# Side-chain changes in a minibinder designed against RelE

The target was the addiction module toxin RelE from Alphaproteobacteria.

Target sequence: MKRVPITVRESPQFSAWADKLWAREERDAFVNFIARAPGVGDVIPGSGGFRKIRWGVGGKGKSGGARIIYFYMNDFTPLYLLLGYTKGDKDNLTQDELQTLRKIAAAAKAAVRNSMKR

Starting binder sequence: MDPDDLLVKLLMTFYFLMLELLDDLYDDRDSKEYKRAKSKFDKVIYKFLKKNPKVFKKMYKRVYKNYDNFDKPFKKDFEKIFKKVKKQ

Folding the sequences together gives this model.
Amino acid sequence: MKRVPITVRESPQFSAWADKLWAREERDAFVNFIARAPGVGDVIPGSGGFRKIRWGVGGKGKSGGARIIYFYMNDFTPLYLLLGYTKGDKDNLTQDELQTLRKIAAAAKAAVRNSMKR
Amino acid sequence: MDPDDLLVKLLMTFYFLMLELLDDLYDDRDSKEYKRAKSKFDKVIYKFLKKNPKVFKKMYKRVYKNYDNFDKPFKKDFEKIFKKVKKQ
């Protein structure tokens, strides 16, 4: 029983941001990486499962690299690439913001549970 | 970059992808299960925007100015939430 890469979906916002930042090959490299290792990003504490990962641009150091927020709940539903941003942007959420993300994540997990009971 | 801009972008993007998740999970948007799940997502967004008028103003601006490359059917889902926030 070998695992296949998880399906990755991009929001329109992520796609537009990535098109500006990456060549096609670099974007494919990231998507292939995260599809095979969806759990490697740091869980954002208190968010209910949102994750954050840094990704360096190939051939260029990592000092100006990307930070990506994504949502990964299990291997049977898609991993969702939500937003990319660069150094200098806000990197901490308030408690209200975290609680909001947690409630949304709980609703998504419940929807998946209900559909997968067959 | 304004901290509220990150939150607004995150909420809009996640809401869009959650609607796509619901479309994948449930074949019929008129089903009770779809409507119940969507109502939960909509309620979370509604309650947050009602408590956070600066965020509401920024999200409203992004939806109507098309800054985030979302299509028009998606924007209509937000319009329903915005009407509820404005009404109280």

Every structure and every shift in binding described here was computed, not measured.

## 1. L25->M

With L25->M, computed binding fell sharply relative to the parent sequence, the best design so far. In the binder's first helix, L25 had rested against the target's helical residues A111, V112 and S115. The mutant could not be placed reliably on the target, so any advantage of branched leucine over flexible methionine was only an inference. Leucine stayed.

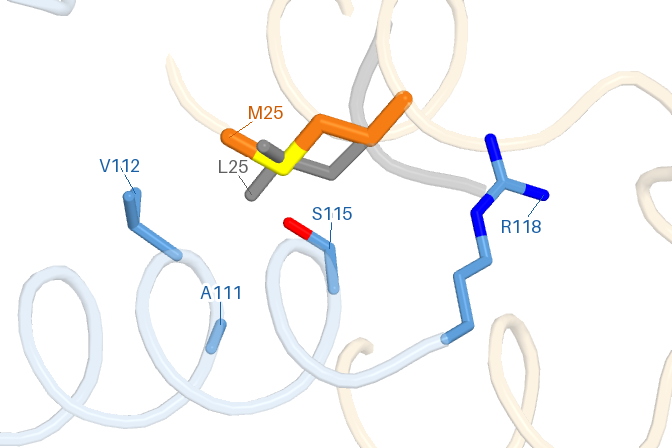
Binder change L25->M beside target A111, V112, S115 and R118, with the old side chain gray, the new one orange and target residues blue. Only one of the repeated predictions is pictured each time, with dashes for its possible hydrogen bonds; only those that persist from model to model count as bonds in the text.

## 2. L10->I

L10->I was predicted to impair binding and was dropped. The binder's L10, also in helix 1, had nestled against target I69, L82 and L83, while the mutant gave no dependable complex. Isoleucine is the same size as leucine but branches nearer the backbone, suggesting that this hydrophobic patch of strands was sensitive to shape.

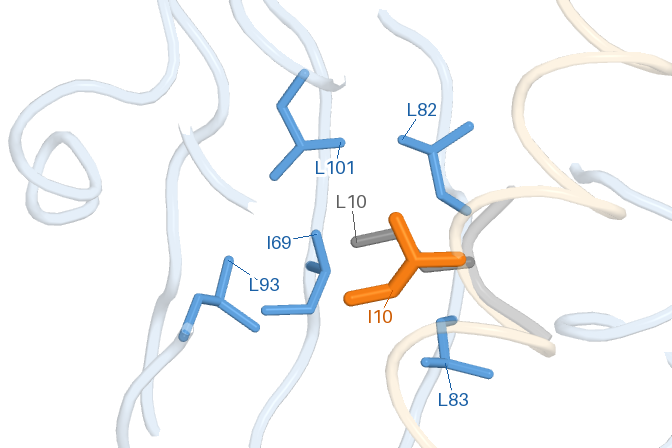
Binder change L10->I with target I69, L82, L83, L93 and L101.

## 3. P3->N + F14->G + E20->A + Y26->P

Together, P3->N + F14->G + E20->A + Y26->P sent computed binding far down and were discarded. No convincing binding mode emerged. Glycine removed the binder ring that had lain against target F50, F71, L82 and I104, and proline removed a tyrosine hydrogen-bonded to the backbone of target A111. Both can also destabilize a helix, but the loss could not be assigned to any one change.

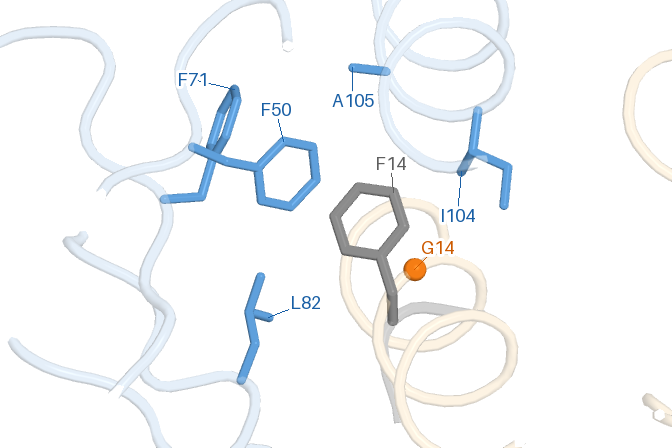
Binder change F14->G with target F50, F71, L82, I104 and A105.

## 4. T13->E + D24->E + Y26->T + F41->V

The mutant T13->E + D24->E + Y26->T + F41->V was predicted to bind much more weakly, so the parent sequence stood. Binder T13 had touched target S11 and L82, D24 had paired with target R9, and F41 in helix 2 had covered target I104, A107 and A108. The mutant's placement was uncertain. A charge beside target L82 or the loss of aromatic bulk could each have contributed.

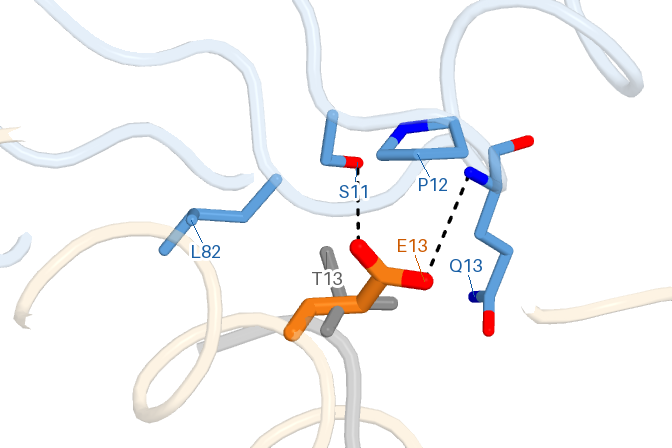
Binder change T13->E with target S11, P12, Q13 and L82.

## 5. K9->A + L17->K

K9->A + L17->K severely impaired predicted binding, and neither change was kept. Binder K9 had lain along target Q13 and L83, and L17 against target S11, Y80 and L82. Burying lysine on that largely nonpolar surface may have been costly, though with no trustworthy complex its effect could not be separated from that of shortening residue 9.

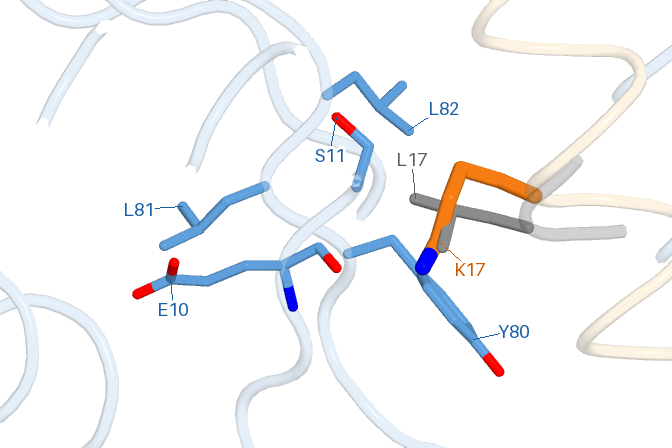
Binder change L17->K with target E10, S11, Y80, L81 and L82.

## 6. P3->S + T13->A

With P3->S + T13->A, computed binding went up, and this mutant became the parent sequence. Binder P3 had leaned on target K90, whereas serine only grazed target N92 and E97. Binder A13 kept the contact with target L82 but gave up S11 and a hydrogen bond to Q13, which now bonded to the backbone of binder K9. Binder L6 shifted from target K90 to D91 and L93. Helix 1 may have settled more comfortably, through either change or both.

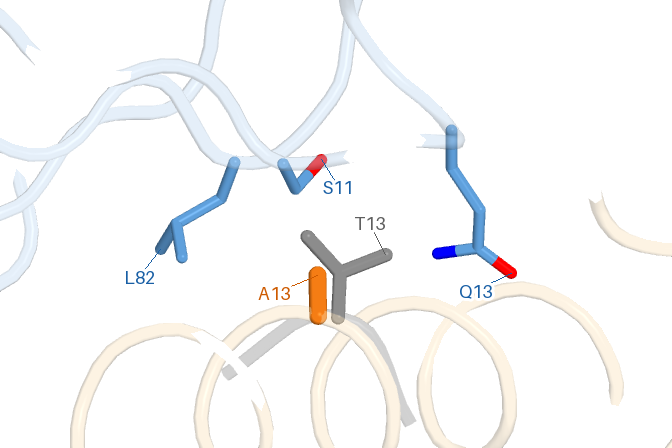
Binder change T13->A with target S11, Q13 and L82.

## 7. L17->A + L25->F + Y26->F + F48->Y

L17->A + L25->F + Y26->F + F48->Y left computed binding about level and was not adopted. Binder A17 reached only target Y80, and F25 traded leucine's partners for target M116. Binder F26 lost the hydrogen bond to target A111 but stayed against S115, while Y48 still met target T100. Gains elsewhere, such as binder F14 reaching target A108, may have offset the losses.

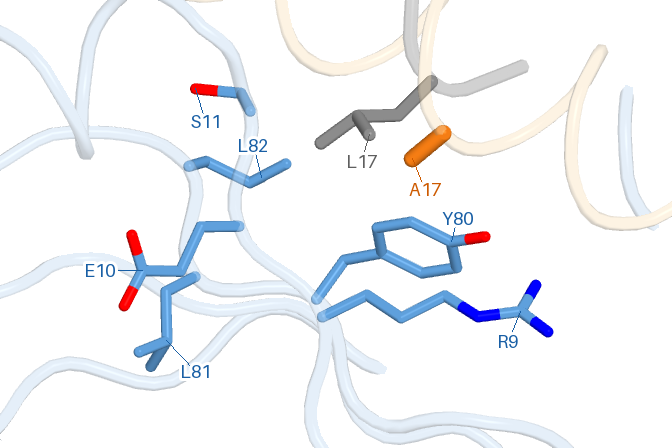
Binder change L17->A with target R9, E10, S11, Y80, L81 and L82.

## 8. K9->I

K9->I was predicted to improve binding and was carried forward. Isoleucine kept lysine's contacts with target Q13 and L83, although the backbone hydrogen bond to Q13 disappeared. Binder L6, L10 and L21 picked up target L83, L101 and M73, respectively. The useful part of lysine had probably been its hydrocarbon stem, and isoleucine offered such a surface without the charge.

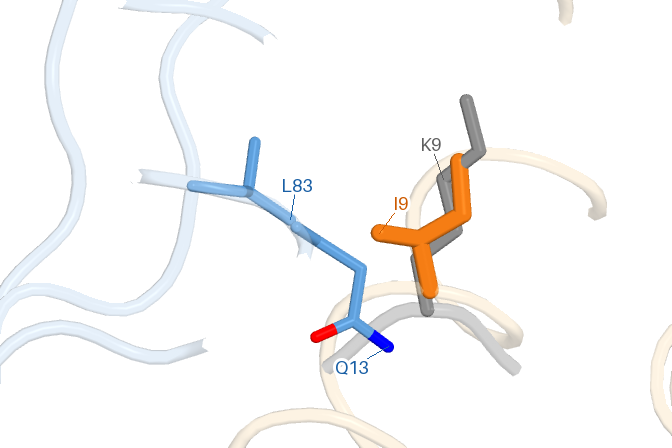
Binder change K9->I with target Q13 and L83.

## 9. V44->T

After V44->T, computed binding rose, and threonine entered the parent sequence. This helix 2 position touched target T100, K103 and I104 both before and after. A hydroxyl may suit those partly polar surroundings, but the local contacts did not explain the gain. A salt bridge did appear elsewhere, between binder E20 and target R9.

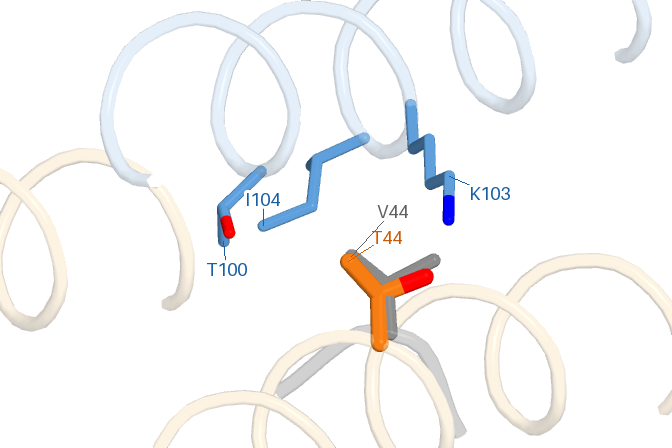
Binder change V44->T with target T100, K103 and I104.

## 10. L17->H

L17->H made little difference to computed binding, so leucine remained. Histidine retained target S11, Y80 and L82, added R9 and E10, and hydrogen-bonded to the target backbone at S11 and L81. Meanwhile binder E20 lost its salt bridge to target R9. The new bonds may only have repaid that loss and the cost of stripping water from a polar ring.

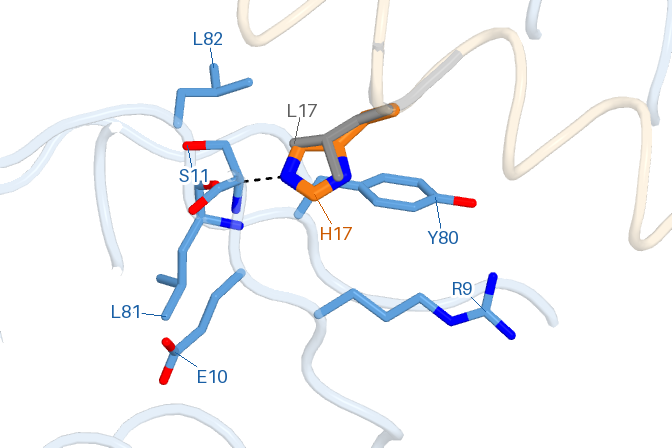
Binder change L17->H with target R9, E10, S11, Y80, L81 and L82.

## 11. L10->F + A13->L + F14->Y + E33->D

For L10->F + A13->L + F14->Y + E33->D, computed binding dropped steeply, and the set was rejected. Binder L10, A13 and F14 had converged on target L82, with L10 and F14 also meeting target F50. Enlarging all three plausibly overfilled this hydrophobic core, while shortening binder E33 may have broken its salt bridge to target R118. There was no reliable complex to confirm either idea.

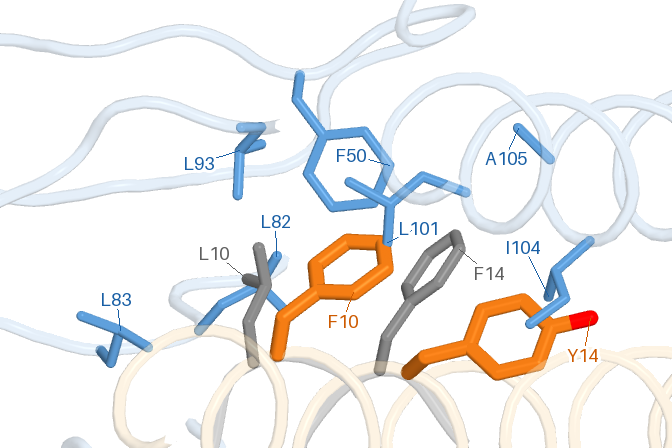
Binder changes L10->F + F14->Y, laid onto the parent's pose, with target F50, L82, L83, L93, L101, I104 and A105.

## 12. M12->Q

M12->Q was predicted to impair binding greatly, and methionine was retained. Both side chains merely brushed target Q13 from helix 1, so direct contacts did not account for the result. Farther away, binder M18, F41 and T44 lost target F71, I104 and T100, respectively, hinting at a shift in how both helices sat.

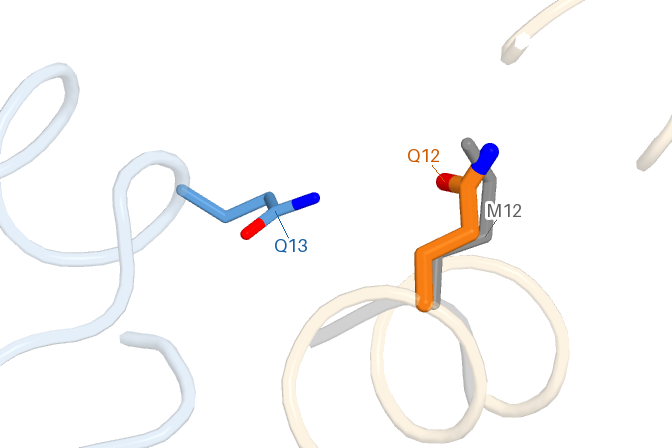
Binder change M12->Q with target Q13.

## 13. L25->M

Repeated on the current parent sequence, L25->M again drove computed binding far down and was set aside. Methionine held on to target V112 and S115 but lost A111, and nearby binder L21 came away from target M73 and A108. Hydrophobicity alone seemed insufficient here, although phenylalanine had been tolerated alongside other changes in mutant 7.

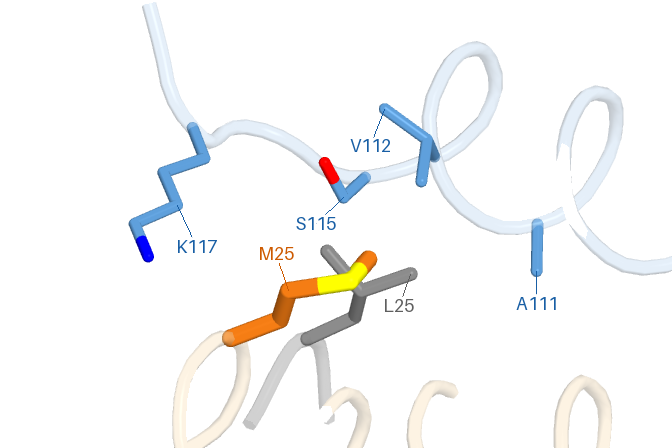
Binder change L25->M with target A111, V112, S115 and K117.

## 14. N52->E

N52->E lowered computed binding and was not kept. From a binder loop, N52 had hydrogen-bonded to target D96. Glutamate put a negative charge beside that aspartate, probably turning attraction into repulsion. The salt bridges from binder E20 and E33 to target R9 and R118 also vanished.

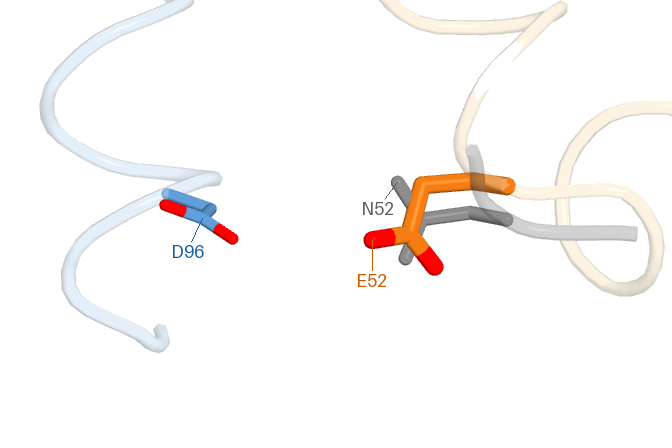
Binder change N52->E with target D96.

## 15. F16->W

F16->W brought a large fall in computed binding, leaving the parent sequence in place. On helix 1, phenylalanine had touched just target P12, whereas tryptophan also spread over R9, E10, S11, Y80 and L82. However, binder L10 lost target L82, and binder F14 lost target F71. The bigger ring apparently made its contacts at the expense of the core.

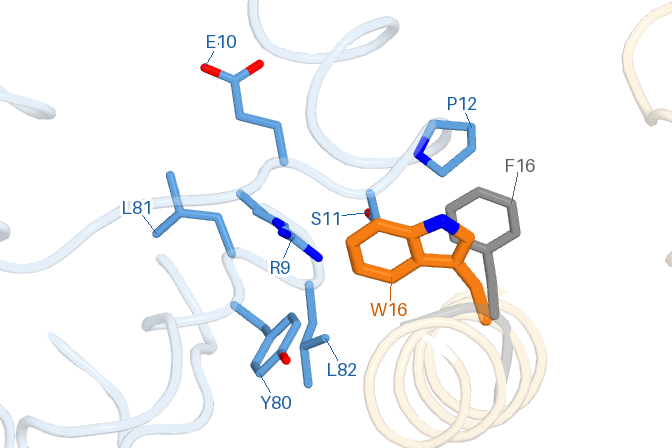
Binder change F16->W with target R9, E10, S11, P12, Y80, L81 and L82.

## 16. D4->E + L7->V + F16->Y + E20->S

The combination D4->E + L7->V + F16->Y + E20->S was predicted to improve binding, and all four helix 1 changes were kept. Binder D4 had sat near the similarly charged target E97, whereas E4 made no persistent contact. Binder V7 still met target E97, and Y16 still lay on target P12. Binder S20 gave up the salt bridge and only skimmed target R9 and Y80, while binder L10 gained target L93. Relief of repulsion was a plausible contributor, but no change was tested alone.

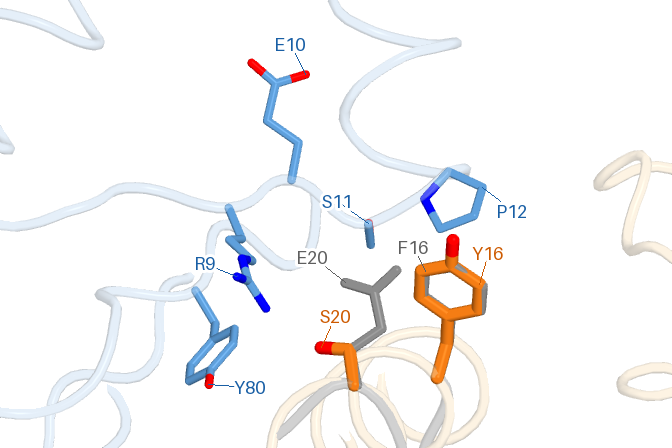
Binder changes F16->Y + E20->S with target R9, E10, S11, P12 and Y80.

## The resulting design and what the predictions favor

Mutant 16 was the best overall, with a confidently modelled interface and computed binding far above that of the start. It carried P3->S + D4->E + L7->V + K9->I + T13->A + F16->Y + E20->S + V44->T.

Final binder sequence: MDSEDLVVILLMAFYYLMLSLLDDLYDDRDSKEYKRAKSKFDKTIYKFLKKNPKVFKKMYKRVYKNYDNFDKPFKKDFEKIFKKVKKQ

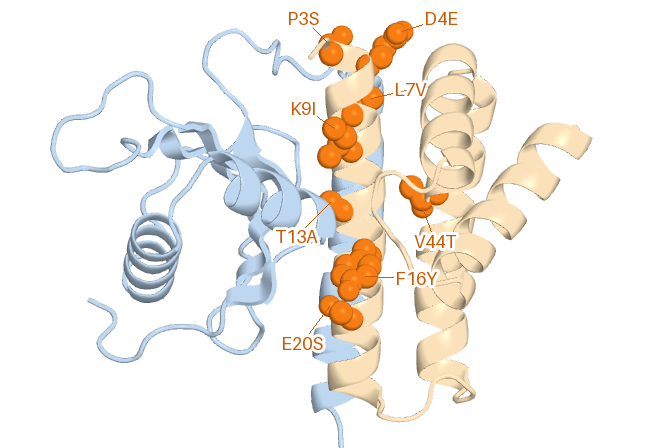
The final complex, with the target pale blue, the binder pale orange and side chains that differ from the start as orange spheres.

The predictions favored a closely fitted hydrophobic face on binder helix 1. At its center, L10, F14 and M18 covered the target patch around F50, F71, Y80 and L82, while binder L21 and L25 met the target helix around V112. Leucine was preferred to isoleucine at binder position 10 and to methionine at 25, and isoleucine to lysine at 9. A small residue appeared to suit position 13, though it was only varied in combinations. Position 16 accommodated phenylalanine or tyrosine against target P12, and position 17 took leucine or histidine about equally well.

On binder helix 2, the favored design laid aromatic F41 and F48, along with I45, on the target helix running from D96 to A108, with threonine preferred to valine at binder position 44. Polar links completed the interface: binder D24 to target R9, binder Y26 to the backbone of target A111, binder N52 to target D96, and binder D68 to target Q13.

The predictions argued against an acidic side chain beside target D96, and more tentatively E97, and against tryptophan at binder position 16 or glutamine at 12. Combinations that hollowed out or enlarged the core also fared badly. Extra contacts did not by themselves raise computed binding, and the changes that did were modest ones that left the core residues L10 and F14 in place.